Side-chain swaps in a nanobody against a Pyrobaculum CBS-domain protein

The starting design was a nanobody modelled against a Pyrobaculum signal-transduction protein with cAMP-binding and CBS domains, of which the sequence here may be only a part.

Target: MKVKSLASTPAVTAPPETPIREIAAIMVRRRIGLVVLTRSEELVGVISERDIVRAVAQDIDMAKPAETIATRHVVTIDAEADIKEAVALFRRHNIRHLVVVNKGQIYGVLSIRDLVREKELLAGLEEYATVQADALWIVGD

Starting nanobody: DVQLQESGGGLVQAGGSLRLSCAASGSNVKFQGMGWWRQAPGKEREFVARINDLGFTSLADSVKGRFTISIDSAENTLALQMNRLKPEDTAVYYCFANDNKFYWGQGTQVTVSS

Backbone model:
Amino acid sequence: MKVKSLASTPAVTAPPETPIREIAAIMVRRRIGLVVLTRSEELVGVISERDIVRAVAQDIDMAKPAETIATRHVVTIDAEADIKEAVALFRRHNIRHLVVVNKGQIYGVLSIRDLVREKELLAGLEEYATVQADALWIVGD
Amino acid sequence: DVQLQESGGGLVQAGGSLRLSCAASGSNVKFQGMGWWRQAPGKEREFVARINDLGFTSLADSVKGRFTISIDSAENTLALQMNRLKPEDTAVYYCFANDNKFYWGQGTQVTVSS
Repeated sequence: MKVKSLASTPAVTAPPETPIREIAAIMVRRRIGLVVLTRSEELVGVISERDIVRAVAQDIDMAKPAETIATRHVVTIDAEADIKEAVALFRRHNIRHLVVVNKGQIYGVLSIRDLVREKELLAGLEEYATVQADALWIVGD
Repeated sequence: DVQLQESGGGLVQAGGSLRLSCAASGSNVKFQGMGWWRQAPGKEREFVARINDLGFTSLADSVKGRFTISIDSAENTLALQMNRLKPEDTAVYYCFANDNKFYWGQGTQVTVSS
């Protein structure tokens, strides 16, 4: 299964100069847990809900630019990659989101929740297929 | 200032083989991923193959079993081994690499004659 089949697209982006408070407002309004910071289509960083919670705990001024608390090492994955690669990247980097790129452009975001939801759906489909196969074997036995 | 340079394109008969190479220069950038895209006349650029810094690979269905992608870490070069070439493989092949920025090579022509 390709990453592009599960990714949320388009990515929600903001300029790195955007106040932290405004990033939090975007997250609430759009019901998302990650905002991608871009300058001229270049990845500058990402801000997660966890980053904002940490900033609050550290008593950081919410009027400061988002880039001041952003995670600057942005882990990416190509839209044409297999989801097994996404699993490896989540584990290797101990992260919950990947920025998805396609044809040299920011395409979307893949979260670990997207993989868990798809795994649960596929497990349900596999269980249904197994039940049908077992019924055939029982009859044919 | 990163530059990608393709080499190894050319004219080959159907059933033949070519090996494309892509060298990165201009800085000591460690890429998260590298790959190959191709564009035939009058068509959109299409995915061919990619590899990431963990060694995961993906190939387009149309080239699986015929093409192999690899990185020569000693020379920091990307390679595409193309076997059993078909006329349908005729295209300009572009090297692609990324970190936070996205880089494209200028392309190399591959022509497969029947």

All structures and effects came from prediction, and none was confirmed by experiment. Residues are numbered sequentially along each chain, not by an antibody scheme.

The nanobody lay across a patch of strands and loops with a helix along one side. In CDR1, Gln32 hydrogen-bonded to the target's Val74 and Thr76. CDR2 faced the helix, where its Arg50, Asn52, Leu54 and Phe56 met a stretch of target running from Asp78 to Arg92. CDR3 covered the strands, reaching target Glu42, Leu43, Thr76, Val101, Gly104 and Ile106. The framework's Trp37, Phe47 and Trp104 leaned on the loops bearing target Glu80 and Lys103. Each mutant was built from and compared with the parent, meaning the best design up to that point.

The first mutant was F56L, in CDR2, where Phe56 had rested against Glu85 and Ala88 of the target helix. The predicted effect on binding was strongly unfavorable. No reliable pose emerged, so the parent was kept. Leucine is hydrophobic too, but it is smaller and lacks a flat face, and it probably covered the helix surface less well than a ring.

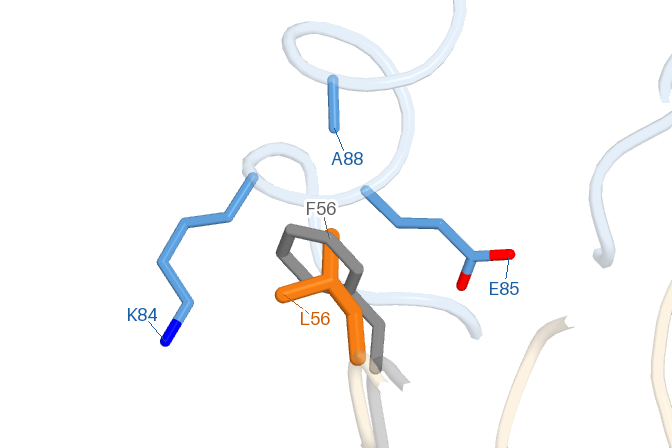
F56L near target Lys84, Glu85 and Ala88, with the old side chain in gray, the new one in orange and target residues in blue. Dashes in these pictures mark polar contacts in a single prediction; a bond that most other predictions lack is treated as absent in the text.

R50G and F56D were made together. Arg50 had packed against target Asp78 and Ala81 and formed a salt bridge with Glu85, which Phe56 also touched. Modelled affinity was far lower than the parent's, and the mutant could not be placed with confidence. Removing a positive charge and adding a negative one beside an acidic patch was a plausible cause, though the two swaps could not be separated.

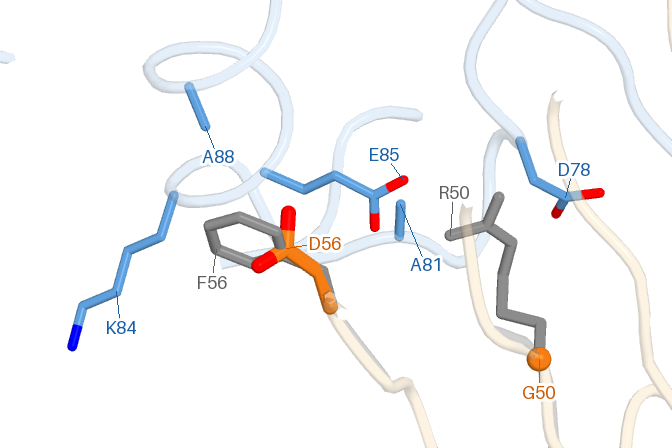
R50G and F56D laid onto the parent's pose, near target Asp78, Ala81, Lys84, Glu85 and Ala88.

N98D changed a CDR3 asparagine that hydrogen-bonded to target Thr76. The prediction marked it as sharply affinity-reducing, with no dependable pose. Aspartate has nearly the same shape, but it cannot donate a hydrogen bond and is costly to bury. Either property could have mattered, especially with the target's Asp78 in the vicinity.

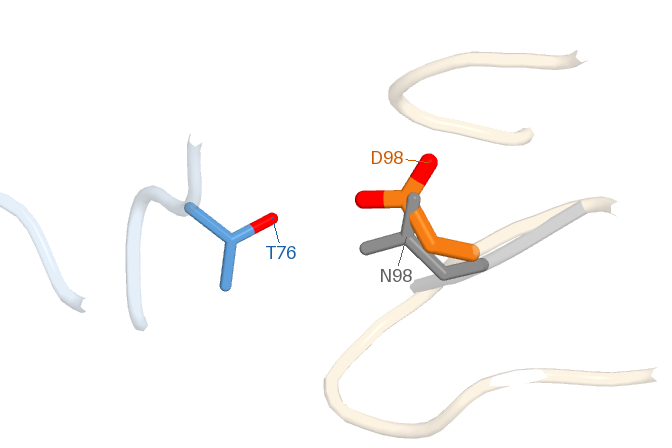
N98D laid onto the parent's pose, beside target Thr76.

S58V replaced a CDR2 serine that only grazed target Glu80, Ala81, Asp82 and Glu85. Its computed effect was very unfavorable, and the binding position became uncertain. Such faint contacts did not explain so large a loss. Perhaps a branched, nonpolar side chain was a poor fit at this acidic edge.

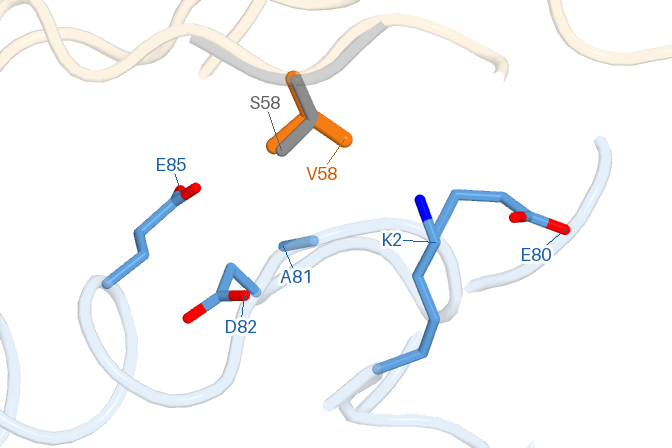
S58V laid onto the parent's pose, near target Lys2, Glu80, Ala81, Asp82 and Glu85.

The next mutant combined M34R and F56Y. Met34, in CDR1, had no consistent contact with the target, while Phe56 lay on the helix at Glu85 and Ala88. Predicted affinity was higher, and this mutant became the parent. Tyr56 kept both helix contacts, Arg34 found no lasting partner, and the nanobody's Arg50 now also packed against target Glu80. Tyrosine preserves the ring while adding a polar tip, and arginine may have offered a general attraction to the acidic surface. Neither swap could be credited alone.

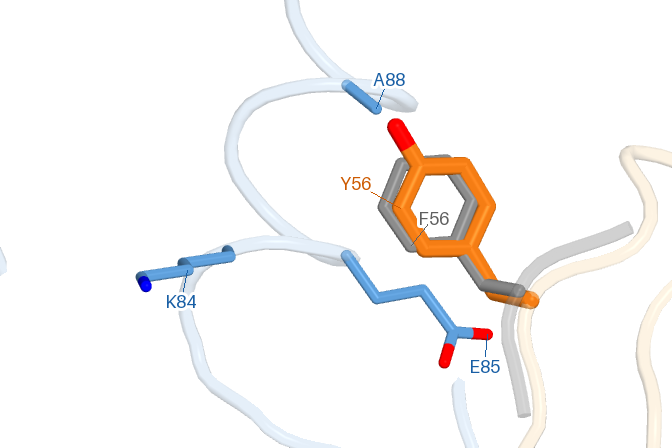
F56Y near target Lys84, Glu85 and Ala88.

N100Q lengthened a CDR3 side chain by one carbon. In the parent, Asn100 lay against target Leu43 and Val74 and hydrogen-bonded to the Val74 backbone. The swap was predicted to enhance affinity and was carried forward. Gln100 kept that packing, hydrogen-bonded to the target backbone at Leu43, Arg72 and Val74, and made a main-chain-to-main-chain bond with Leu43. Nearby, the nanobody's Phe102 gained contact with target Leu43 and lost it with Gln105. The extra reach probably let the amide satisfy backbone groups that asparagine could not span.

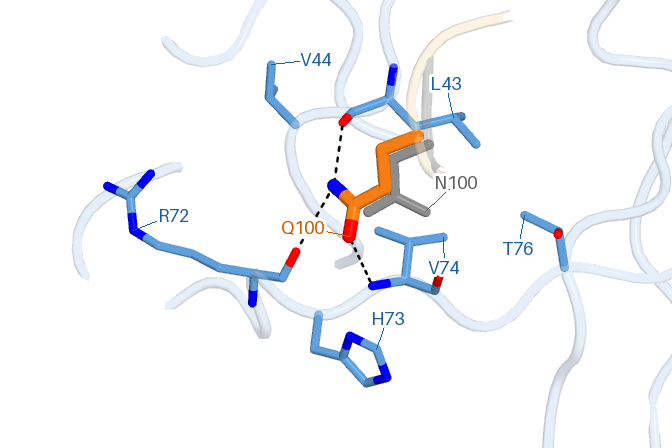
N100Q among target Leu43, Val44, Arg72, His73, Val74 and Thr76.

Q32W put tryptophan into CDR1, where Gln32 had bonded to the backbone of target Val74 and Thr76 and to the Thr76 side chain. The expected effect on binding was strongly unfavorable, and no convincing complex formed in the model. A bulky, rigid ring likely could neither fit the space nor reproduce the bonds of an amide, which both donates and accepts.

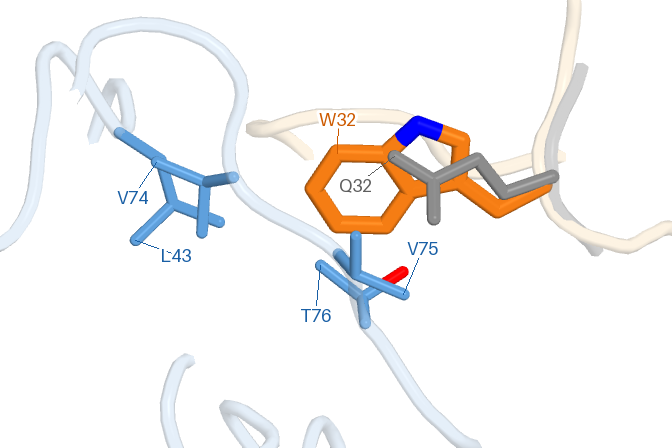
Q32W laid onto the parent's pose, near target Leu43, Val74, Val75 and Thr76.

N98R and Q100Y changed two CDR3 amides at once. Asn98 had bonded to target Thr76, and Gln100 to the backbone of Leu43, Arg72 and Val74. Computed affinity fell far below the parent's, without a trustworthy pose. Both replacements were larger and may have crowded the loop off its hydrogen-bond partners, but their shares of the loss were unknown.

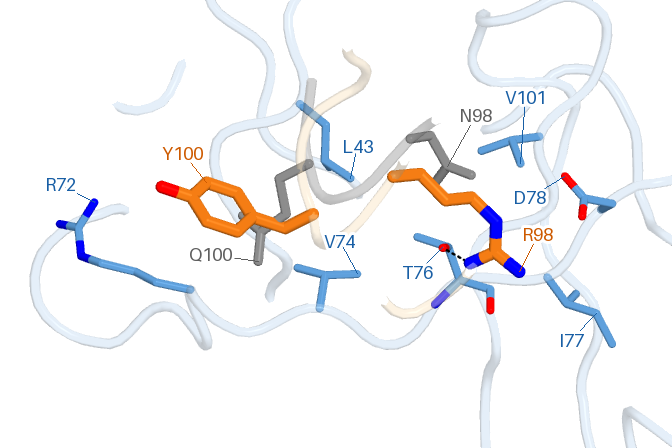
N98R and Q100Y near target Leu43, Arg72, Val74, Thr76 and Asp78.

Q32Y was paired with Y56W. Gln32 had held target Val74 and Thr76 by hydrogen bonds, and Tyr56 had covered Glu85 and Ala88. The pair was predicted to be severely affinity-reducing, and its placement was unresolved. Given the Q32W result, an aromatic ring at position 32 could have been enough, so this said little about tryptophan at 56.

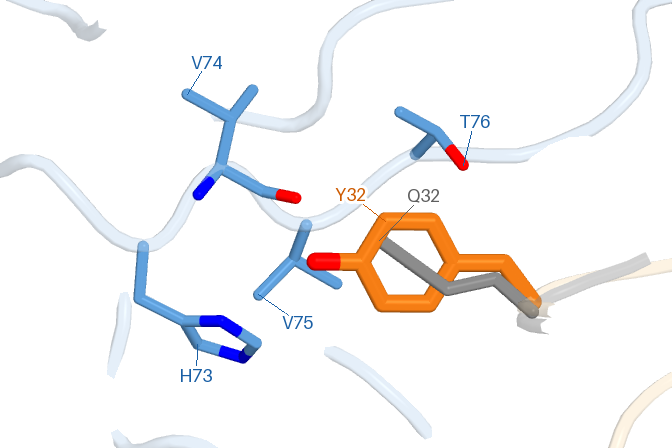
Q32Y laid onto the parent's pose, near target His73, Val74, Val75 and Thr76.

N52S shortened a CDR2 residue that both hydrogen-bonded to target Glu85 and packed against it. The modelled effect was strongly unfavorable, and the parent stayed. Ser52 kept the hydrogen bond but lost the packing. CDR3 also shifted: Gln100 lost its main-chain bond to target Leu43, Phe102 traded Leu43 and Ile106 for Gln105, and Lys101 gained a salt bridge with target Glu42. The smaller residue may have changed how this parent was seated, although the contacts gave no clear reason for the size of the drop.

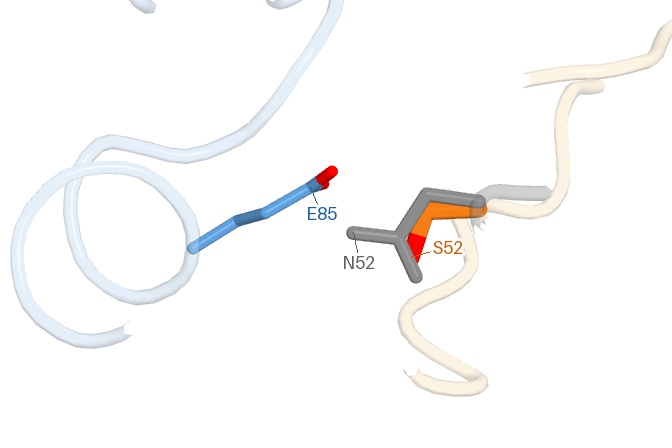
N52S beside target Glu85.

D53S altered a CDR2 aspartate with no persistent target contact. Predicted affinity was much lower, and no reliable pose was found. The contacts did not account for this. Asp53 may have helped to shape the turn that presents the neighboring Asn52 and Leu54.

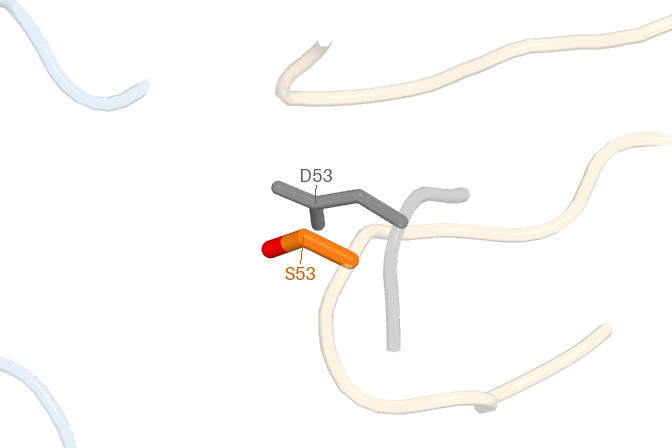
D53S, with no target residue close enough to be drawn.

S58N and Q100L came next. In this parent Ser58 hydrogen-bonded to the backbone of target Glu80, while Gln100 made its backbone bonds and packed against Leu43 and Val74. The prediction classed the pair as strongly affinity-reducing. Asn58 merely brushed the target around Glu80, and Arg50 lost its packing on that residue. Leu100 retained the packing and the main-chain bond to Leu43, but had no amide for the other bonds. The result suggested that packing could not stand in for the lost hydrogen bonds, without showing which site mattered more.

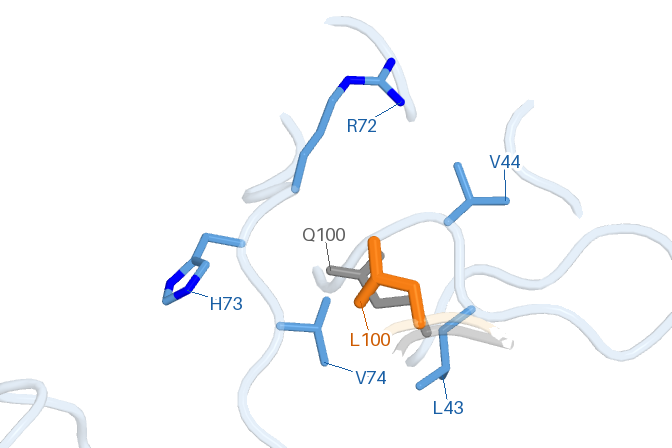
Q100L near target Leu43, Val44, Arg72, His73 and Val74.

R50G was then combined with F102R. Arg50 had lain across target Asp78, Glu80 and Ala81 and paired with Glu85, and Phe102 in CDR3 had packed against Leu43, Val101, Gly104 and Ile106. The computed effect was very unfavorable, with no settled pose. The mutant both removed a salt bridge and put a charge on a largely hydrophobic patch, and either might have sufficed.

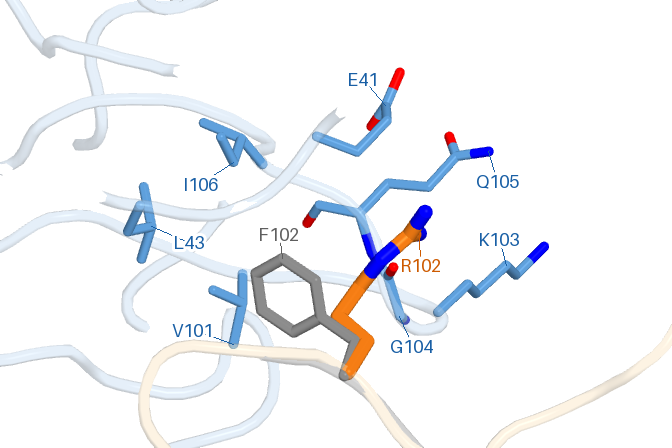
F102R laid onto the parent's pose, near target Leu43, Val101, Gly104 and Ile106.

Y56V and F102S removed two rings, one from the target helix at Glu85 and Ala88 and the other from the patch around Leu43, Val101 and Ile106. Expected affinity was far below the parent's, and the model could not position the mutant confidently. The small replacements probably left both surfaces poorly covered. This agreed with F56L but isolated neither position.

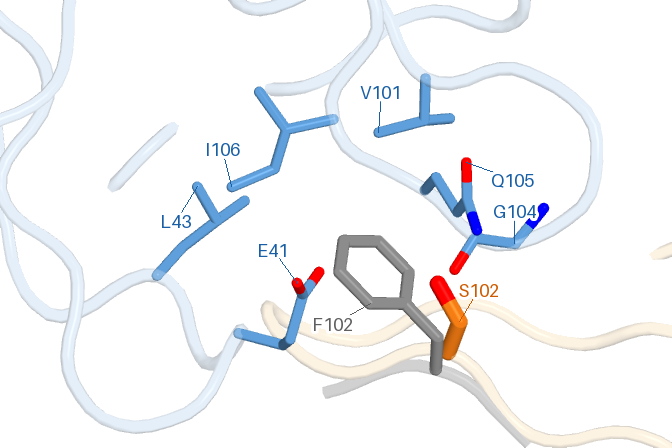
F102S laid onto the parent's pose, near target Leu43, Val101, Gly104 and Ile106.

F96N changed a phenylalanine at the base of CDR3 that rested on target Gly104. It was predicted to reduce affinity greatly and gave no dependable pose. Glycine leaves its backbone exposed for a flat ring to lie on, and a small polar residue likely left a gap there. The ring may also have supported CDR3 itself.

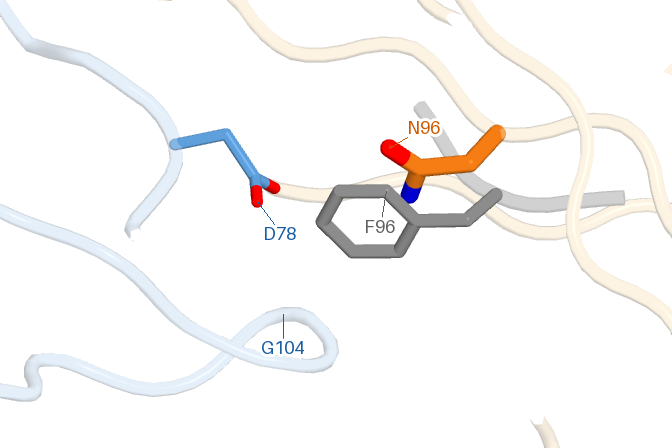
F96N near target Asp78 and Gly104.

F102Y added a hydroxyl to the ring that touched target Leu43, Val101, Gly104 and Ile106. The predicted effect on binding was strongly unfavorable, and the pose became uncertain. The hydroxyl may have lacked room or a hydrogen-bond partner in this mostly nonpolar site. The same substitution had been accommodated at position 56, beside a glutamate.

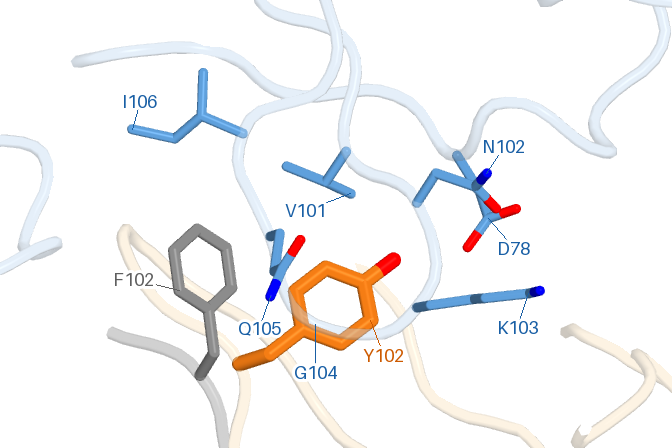
F102Y laid onto the parent's pose, near target Asp78 and the stretch from Val101 to Ile106.

G33S and D99N were made together. Gly33, in CDR1, had no regular target contact, and Asp99, in CDR3, only skimmed target Leu43 and Thr76. Modelled affinity was higher, and this mutant became the parent. Ser33 hydrogen-bonded to target Asp78, Arg50 gained a salt bridge to the same residue, and Asn99 made no steady contact. In CDR3, Gln100 lost its main-chain bond to Leu43, Lys101 left Glu42, and Phe102 exchanged Leu43 for Gln105. Better pairing of Asp78 and the removal of a negative charge could both have helped, and the swaps were not tested apart.

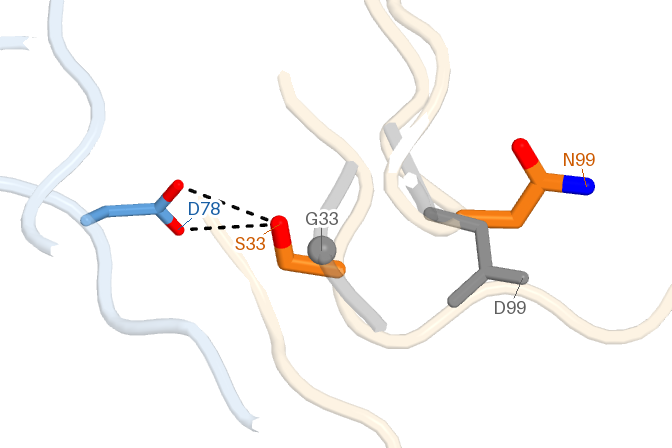
G33S and D99N, with target Asp78.

N52S was tried on this new parent, in which Asn52 still bonded to and packed against target Glu85. This time it was predicted to be roughly affinity-neutral, and the parent was retained. Ser52 again kept the hydrogen bond and gave up the packing. Since the same local change had earlier gone with a large loss, its cost seemed to depend on the rest of the design. The added bonds to Asp78 may have made the asparagine less necessary.

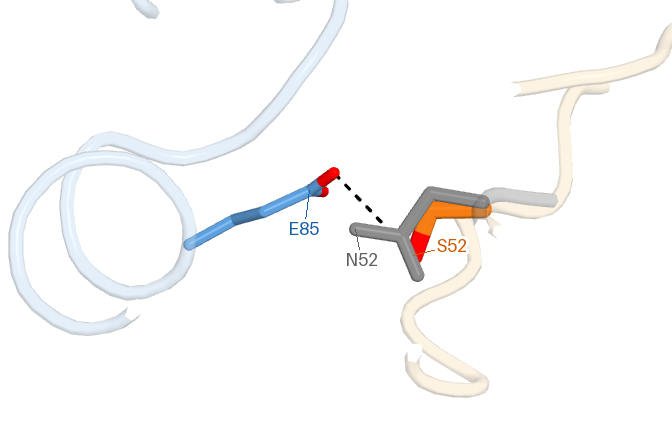
N52S beside target Glu85.

The best design overall carried G33S, M34R, F56Y, D99N and N100Q. It had a confidently modelled interface and was predicted to bind far better than the start. Its framework Glu44 also formed a salt bridge with target Lys103.

Final nanobody: DVQLQESGGGLVQAGGSLRLSCAASGSNVKFQSRGWWRQAPGKEREFVARINDLGYTSLADSVKGRFTISIDSAENTLALQMNRLKPEDTAVYYCFANNQKFYWGQGTQVTVSS

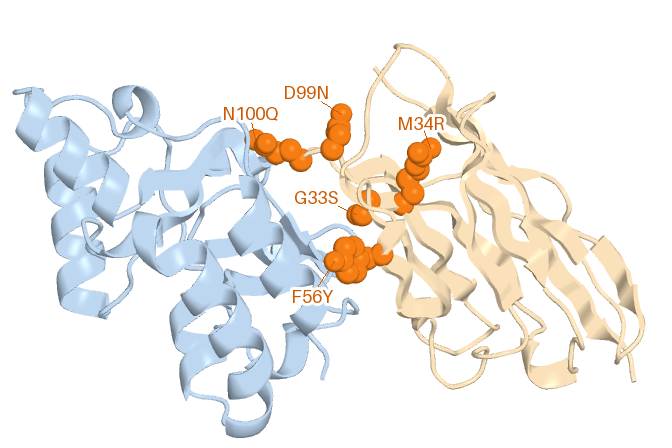
The whole final complex, with the target in pale blue, the nanobody in pale orange and the side chains that differ from the start as orange spheres.

Taken together, the predictions favored a binder that meets the target's strand edges with neutral amides. Gln32 and Asn98 served target Val74 and Thr76, and Gln100 reached the backbone at Leu43, Arg72 and Val74 better than asparagine did. Against the acidic patch of Asp78, Glu80 and Glu85, they favored Arg50 supported by small hydrogen-bond donors: serine at 33, and asparagine at 52, where serine sufficed in only one background. Flat rings carried the packing, with tyrosine or phenylalanine at 56 on the helix, Phe96 over target Gly104, and Phe102 on the patch around Val101. Arg34 and Asn99 belonged to improved mutants, but their individual value remained open.

The predictions argued against bulk at binder position 32, a negative charge at 98, smaller side chains at 56 and 96, and even an added hydroxyl at 102. Mutants lacking Arg50 or putting a nonpolar or aromatic residue at 100 also fared poorly, though always alongside another swap. They further favored leaving Asp53 and Ser58 in place, even though those residues touched the target little or not at all.